Side-chain replacements in a nanobody against an ArsR family regulator

A protein surface built mostly from helices poses a mixed chemical problem. At this site on an ArsR family transcriptional regulator from Euryarchaeota, leucines and phenylalanines lay beside small hydroxyl groups, arginines and glutamates. A binder had to cover the nonpolar groups without crowding them, and any charge it took out of water needed a partner in return.

The target sequence was: MVEQQPDDLDLDAVFKALGHPIRREIIEQLADGPKSVSELADPHDVSLAAVSKHLRVLEDAGLLDIEEDGRVRRCHLDAAPLSDAFGWLTRYRVLWEDRFDALADHLENEDR

The starting nanobody sequence was: QVQLVESGGGMVQPGGSLRLSCAASGFTDGIVAMSWVRRAPGKGPEWVSTIISLIGFTSYADSVKGRFTISRDNAKNTLYLQMNSLKPEDTALYYCATFYFEDDILFLHWGQGTQVTVSS

Predicted starting complex, target first:
Amino acid sequence: MVEQQPDDLDLDAVFKALGHPIRREIIEQLADGPKSVSELADPHDVSLAAVSKHLRVLEDAGLLDIEEDGRVRRCHLDAAPLSDAFGWLTRYRVLWEDRFDALADHLENEDR
Amino acid sequence: QVQLVESGGGMVQPGGSLRLSCAASGFTDGIVAMSWVRRAPGKGPEWVSTIISLIGFTSYADSVKGRFTISRDNAKNTLYLQMNSLKPEDTALYYCATFYFEDDILFLHWGQGTQVTVSS
């Protein structure tokens, strides 16, 4: 049951990580399998330094595991914080908004 | 402008199956999660299932685990809910909901709902 926020879940960090379109694309790339930093940088036309800053934000949110293979660093997605954050948010935010919308529709139909 | 359109509802006998669809349009990017929520007569809304669109992770309410399956067809930009072993308590108006980002702000958008009625 996920009615309460887990003690180790950092919602602020997870949603901060998701707020930038480049970081969302990086997450999608990593869902297909591990990738090097240069592979993640190629589609975005930004410097490796800029990609590294994005990767740090993802790592701070717990979404990224970095494995060193010689001089190459490979990034692995850890989806658990993402799954936990949306599980929690869905139970609280969806219920509130749906309740208000459904009431408004009901009142309009009854007045007819 | 964003739209979600649910379909596939109907009447079915207990033990039957239905597949709901939710067609999404007007979302250029930024969709991060999609959910099914249901509202039974005389009751408040109940979360049913979520898929994390970015990565394909799925989760379910205890009441539907093992009977319902959420899935997404990226080519058609369509969310599905396969509902098996339906029970009278599954009778409800089923809504599709989408979490998406605009300008680094998370938004939620709802469909119109599709009615599922399970009765003898």

Nothing was measured experimentally; all structures and binding effects were predicted by computation. Residues were numbered sequentially along each chain, without an antibody numbering scheme.

In the starting complex, all three of the nanobody's binding loops (CDR1, CDR2 and CDR3) met the target, as did part of its framework. Each candidate carried one replacement and was compared with the baseline, meaning the best design up to that point.

The modelling suggested that S35→E, in CDR1, did not appreciably affect recognition of the target. The serine had only grazed target T90, whereas the glutamate formed a hydrogen bond with it and a salt bridge with target R93, and the binder shifted. A charged group must shed water to make such bonds, and that cost may have cancelled their benefit. The starting design remained the baseline.

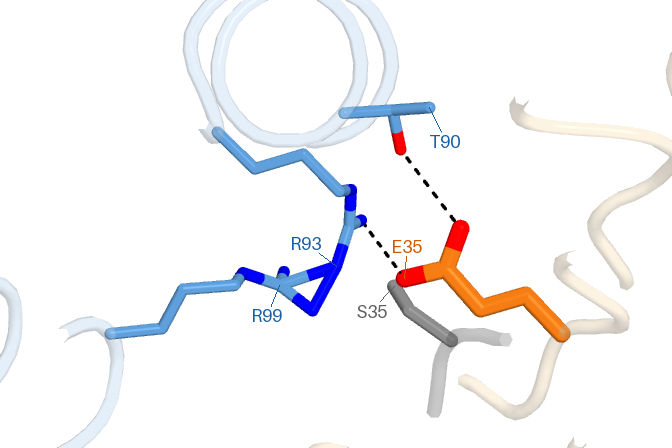
S35→E is shown near target T90, R93 and R99, with the old side chain in gray, the new one in orange and the target's residues in blue. In every panel, a dashed line is a polar contact in that particular model; the description keeps to bonds found in a majority of the models.

In the D104→E candidate, altered in CDR3, predicted recognition improved over the baseline. Both acids rested against target G19, so the replacement kept the same charge and the same partner while adding one methylene group. The binder settled into a different position, but the contacts did not explain the gain. E104 was carried forward.

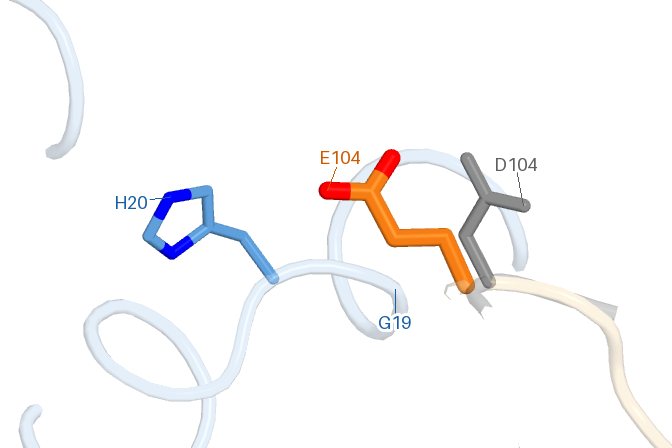
D104→E is shown beside target G19 and H20.

When V32→F was introduced into CDR1, predicted binding was greatly weakened. The valine had lain against target F86, and the phenylalanine reached target L18 and L82 as well. The binder moved, bringing its F57 against target A79. The ring was probably too bulky to fit without displacing its neighbours, a reminder that touching more residues need not mean fitting better. Valine was kept.

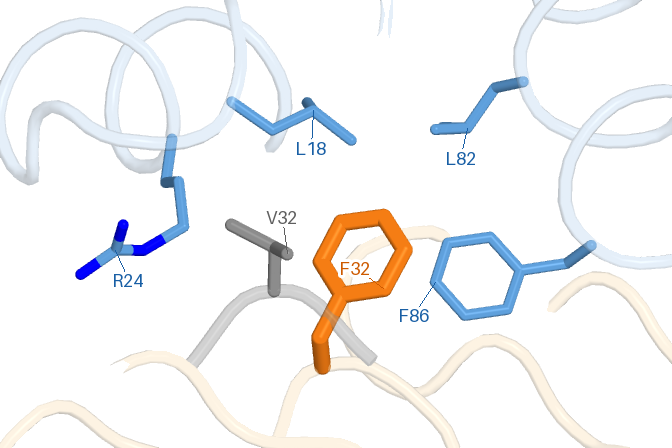
V32→F is shown among target L18, R24, L82 and F86.

With E104→Q in CDR3, the computed verdict for binding was essentially no change. Glutamine, similar in size to glutamate but neutral, leaned on target G19 in the same way. This suggested that the position did not need a negative charge. The baseline kept E104.

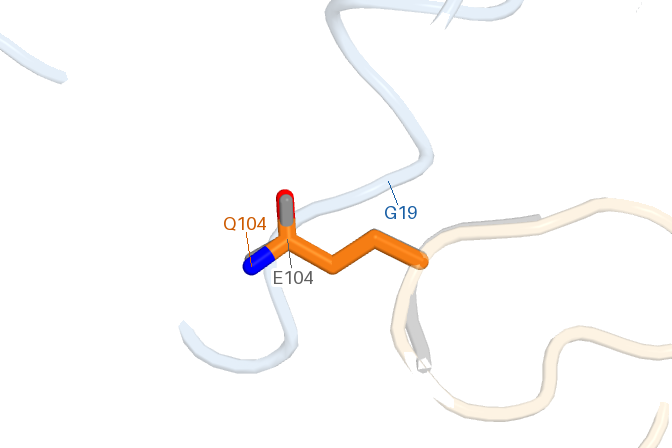
E104→Q is shown at target G19, with the old binder laid onto the new pose.

On assessment of D29→E, in CDR1, the binder was predicted to perform like the baseline. The aspartate had brushed target P21 and R24, and the longer glutamate made no lasting contact. Those light touches apparently contributed little, even with an arginine near the acid. The replacement was not adopted.

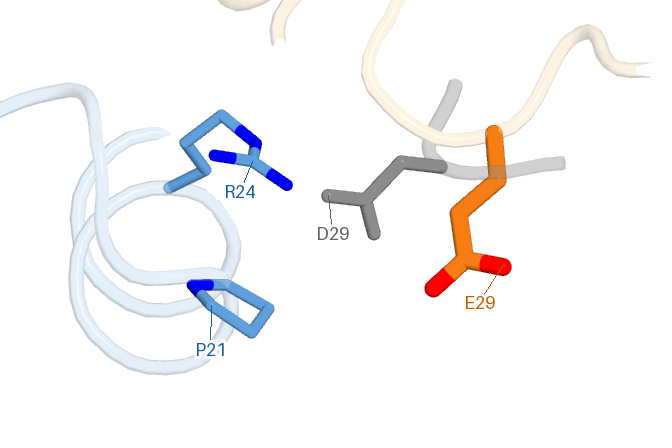
D29→E is shown near target P21 and R24.

Following F99→G in CDR3, the nanobody was expected to bind less tightly. The phenylalanine had covered F86, L89 and T90 on a target helix, while glycine, with no side chain, scarcely reached F86. As the binder shifted, its I55 and F57 met target A79 and its S59 formed a hydrogen bond with target S83. Meanwhile, binder V37, W47 and I55 parted from target V94, T90 and L82, respectively. The new contacts seemingly could not make up for these losses and the missing ring, and F99 stayed.

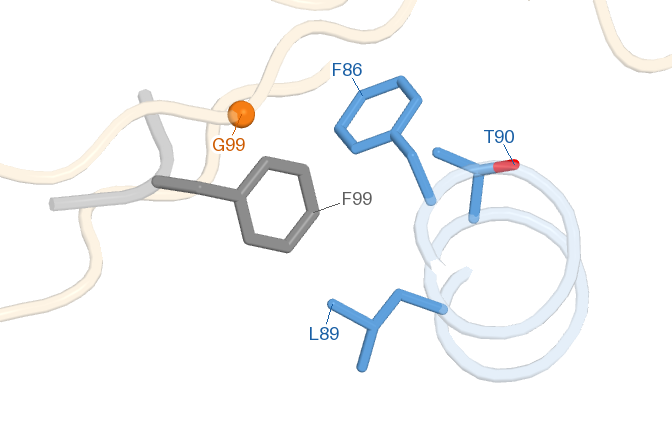
F99→G is shown against target F86, L89 and T90.

At the same position, the modelling indicated that F99→M hindered recognition. Methionine held on to target F86 but not to L89 or T90. In the altered pose, binder L108 gained target R93 and binder I55 lost target L82. Taken with the glycine result, this implied that nonpolar character alone was insufficient, and that a broad, rigid ring covered this helix better than a flexible chain. Phenylalanine was again retained.

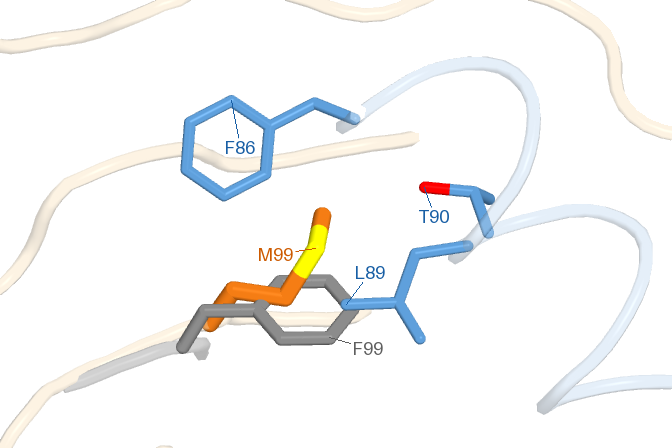
F99→M is shown against target F86, L89 and T90.

In the L54→D candidate, altered in CDR2, predicted recognition was far poorer than in the baseline. The leucine had nestled against target R24, I27 and E28. With aspartate, the complex could not be modelled reliably, so no new contacts could be described. Arginine and glutamate have hydrocarbon stems on which a leucine can rest, and a short acid plausibly gave up that packing while bringing a like charge near target E28. Leucine was kept.

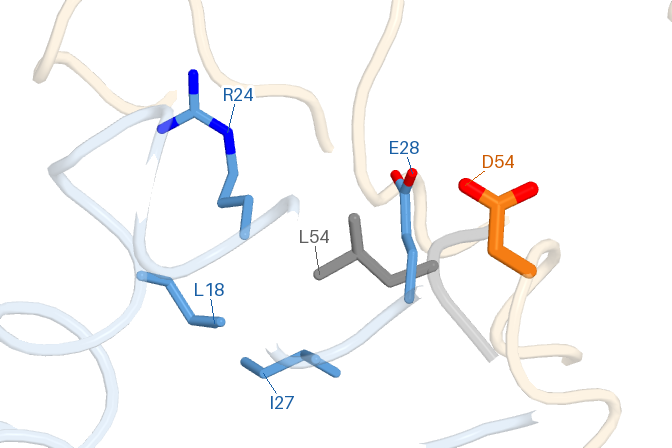
L54→D is shown with target L18, R24, I27 and E28.

When S35→F was introduced into CDR1, modelled binding improved. The ring sat against target T90, which the serine had hardly reached, although binder V37 lost its contact with target V94. Threonine offers both a hydroxyl and a methyl group. Since hydrogen bonding from glutamate had brought no gain here, filling the space with a nonpolar surface appeared to be the more useful way to meet it. F35 joined E104 in the baseline.

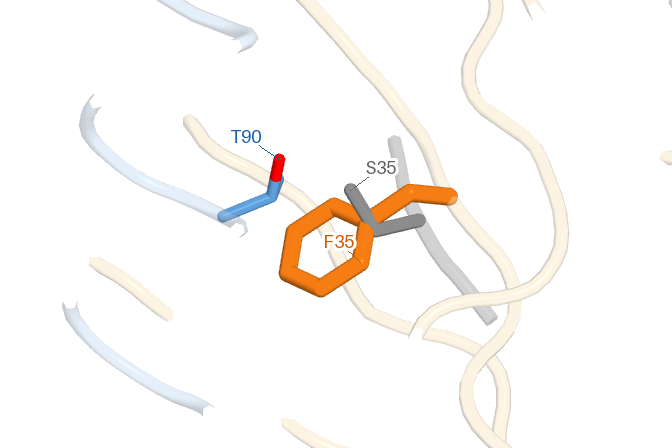
S35→F is shown beside target T90.

With L54→Y in CDR2, the computed verdict for binding was impairment. Of the leucine's partners, target R24, I27 and E28, the tyrosine kept only E28. The binder moved, so that its I31 met target R24 while its V32 left target F86. The penalty was milder than with aspartate, but both results pointed to a space suited to a medium-sized aliphatic side chain. L54 remained.

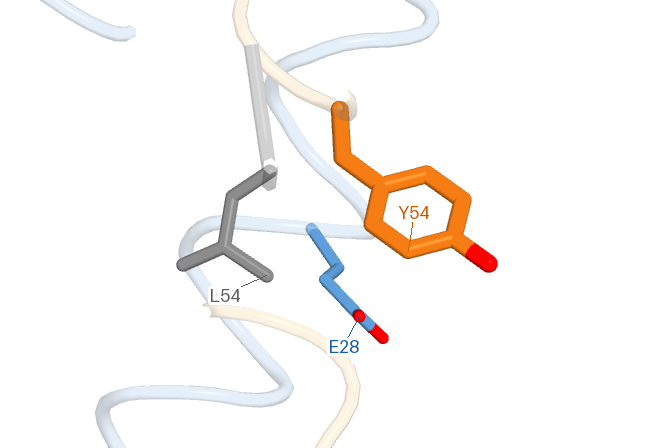
L54→Y is shown at target E28, with the old binder laid onto the new pose.

When I52→T was assessed in CDR2, the binder was predicted to underperform the baseline by a wide margin. Isoleucine had spanned target L82, S83 and F86, whereas threonine reached only F86. Both side chains branch close to the backbone, but threonine is shorter and carries a hydroxyl. It probably left a gap and put a polar group into largely nonpolar surroundings. Isoleucine was retained.

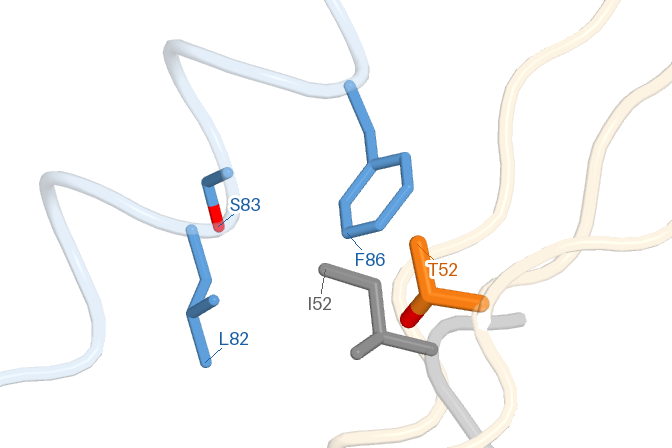
I52→T is shown against target L82, S83 and F86.

Following I105→E in CDR3, the nanobody was expected to bind about as tightly as the baseline. Neither side chain made a persistent contact with the target, which likely explained why so large a chemical change mattered so little. Belonging to a binding loop did not in itself place a residue in the interface. The baseline kept I105.

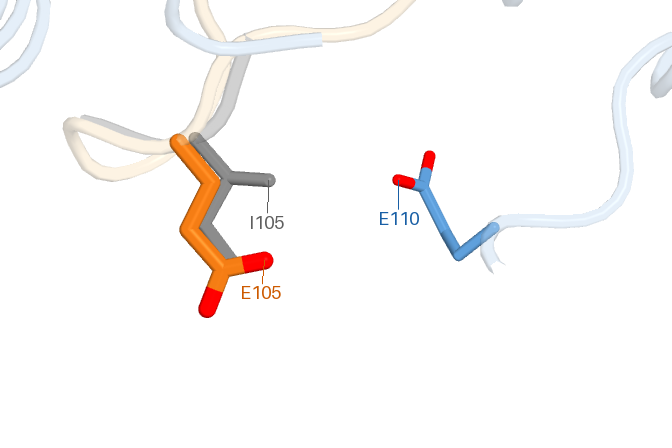
I105→E is shown with target E110.

The calculations suggested that F57→S, in CDR2, enhanced recognition of the target. The phenylalanine had pressed on target S83, which the serine only skimmed. Elsewhere, binder P45, W47 and F99 gained contacts with target L95, R91 and V94, respectively. A large ring on a small polar residue may have offered little, and removing it may have let other parts of the interface close up. S57 was carried forward with F35 and E104.

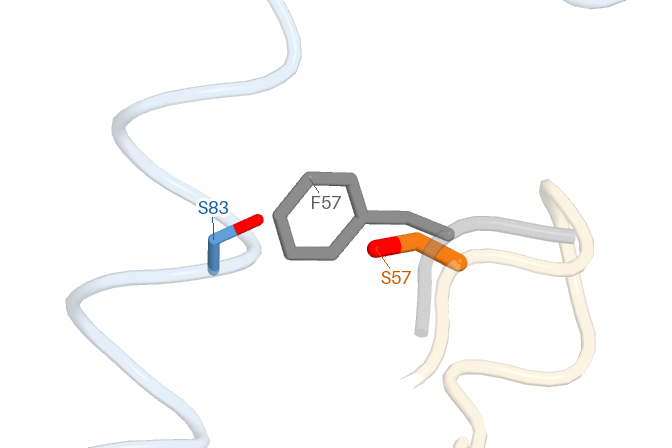
F57→S is shown beside target S83.

In the E104→P candidate, altered in CDR3, predicted recognition was about equal to that of the baseline. Proline made only faint contact with target G19, where glutamate had rested, but the neighbouring binder residue D103 gained a salt bridge with target R24. The two effects may have offset each other. Because glutamine and proline each matched glutamate, the earlier gain at this position might have owed more to removing aspartate than to any special property of glutamate. E104 stayed.

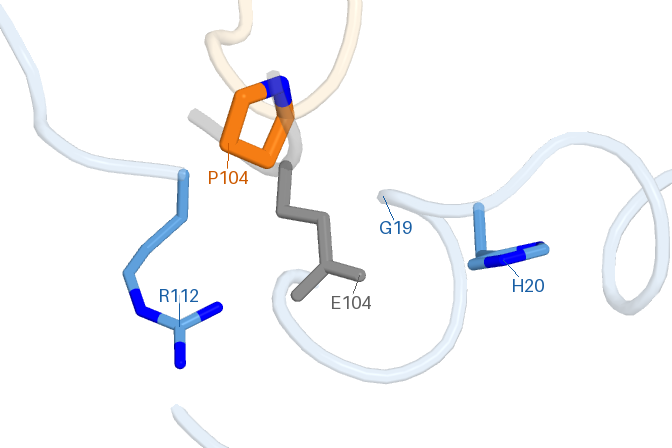
E104→P is shown near target G19, H20 and R112.

When F101→D was introduced into CDR3, predicted binding was severely weakened. The ring had lain across target L18, G19 and R24. Aspartate kept only R24, with which it formed a salt bridge. As the binder shifted, its V32, F35 and V37 met target L18, F86 and W96, respectively, while its V37 and P45 left target L95 and its W47 left target R91. The charge pair was apparently a poor exchange for broad nonpolar coverage, and F101 was kept.

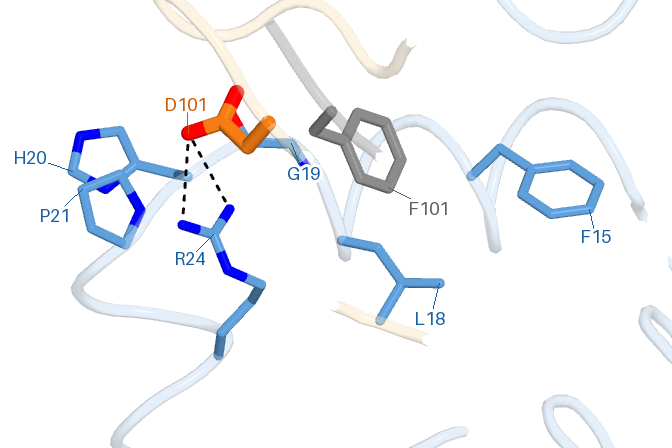
F101→D is shown among target F15, L18, G19, H20, P21 and R24.

With F101→H at the same position, the computed verdict for binding was strong impairment. Histidine preserved the contacts with target L18 and R24 and added a hydrogen bond to the L18 backbone, but lost G19. Binder I55 also gained target L77. These modest differences did not readily account for so large a penalty, although both replacements here were consistent with a need for a larger, less polar ring. The baseline was unchanged.

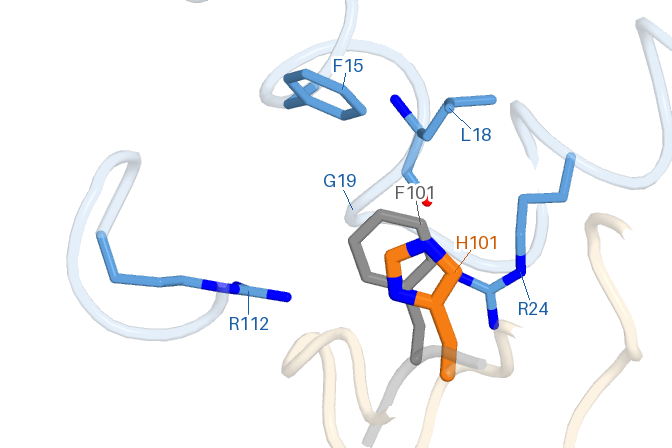
F101→H is shown among target F15, L18, G19, R24 and R112.

The best design overall carried S35→F/F57→S/D104→E. It ranked far above the starting nanobody in predicted binding, and its interface was modelled with confidence.

Its sequence was: QVQLVESGGGMVQPGGSLRLSCAASGFTDGIVAMFWVRRAPGKGPEWVSTIISLIGSTSYADSVKGRFTISRDNAKNTLYLQMNSLKPEDTALYYCATFYFEDEILFLHWGQGTQVTVSS

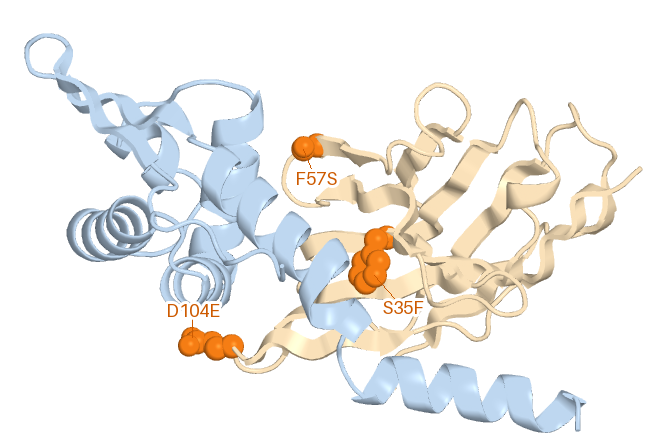
The whole final complex is shown with the target in pale blue, the binder in pale orange and the side chains of S35→F/F57→S/D104→E as orange spheres.

For this target, the predictions favored closely fitted nonpolar side chains. Binder V32, A33, I52 and F99 gathered around target F86, with a compact valine preferred at 32, isoleucine at 52 and an aromatic ring at 99. Phenylalanine was also preferred at binder position 35, against target T90, and at 101, across target L18, G19 and R24. Binder position 54 was best served by leucine, beside target I27 and E28. The binder's framework extended the interface through V37, P45, W47, Y95 and W110, and through a salt bridge from R39 to target E108, though none of these was varied.

At the margins, the predictions favored a small serine over phenylalanine at binder position 57, and glutamate over aspartate at 104, where glutamine and proline served about as well. Binder positions 29 and 105 were indifferent to the replacements tried. The changes to avoid were large rings at 32 or 54, loss of the ring at 99, and polar or charged side chains at 52, 54 or 101. New hydrogen bonds and salt bridges appeared in several candidates, but none of those was predicted to bind better than its baseline.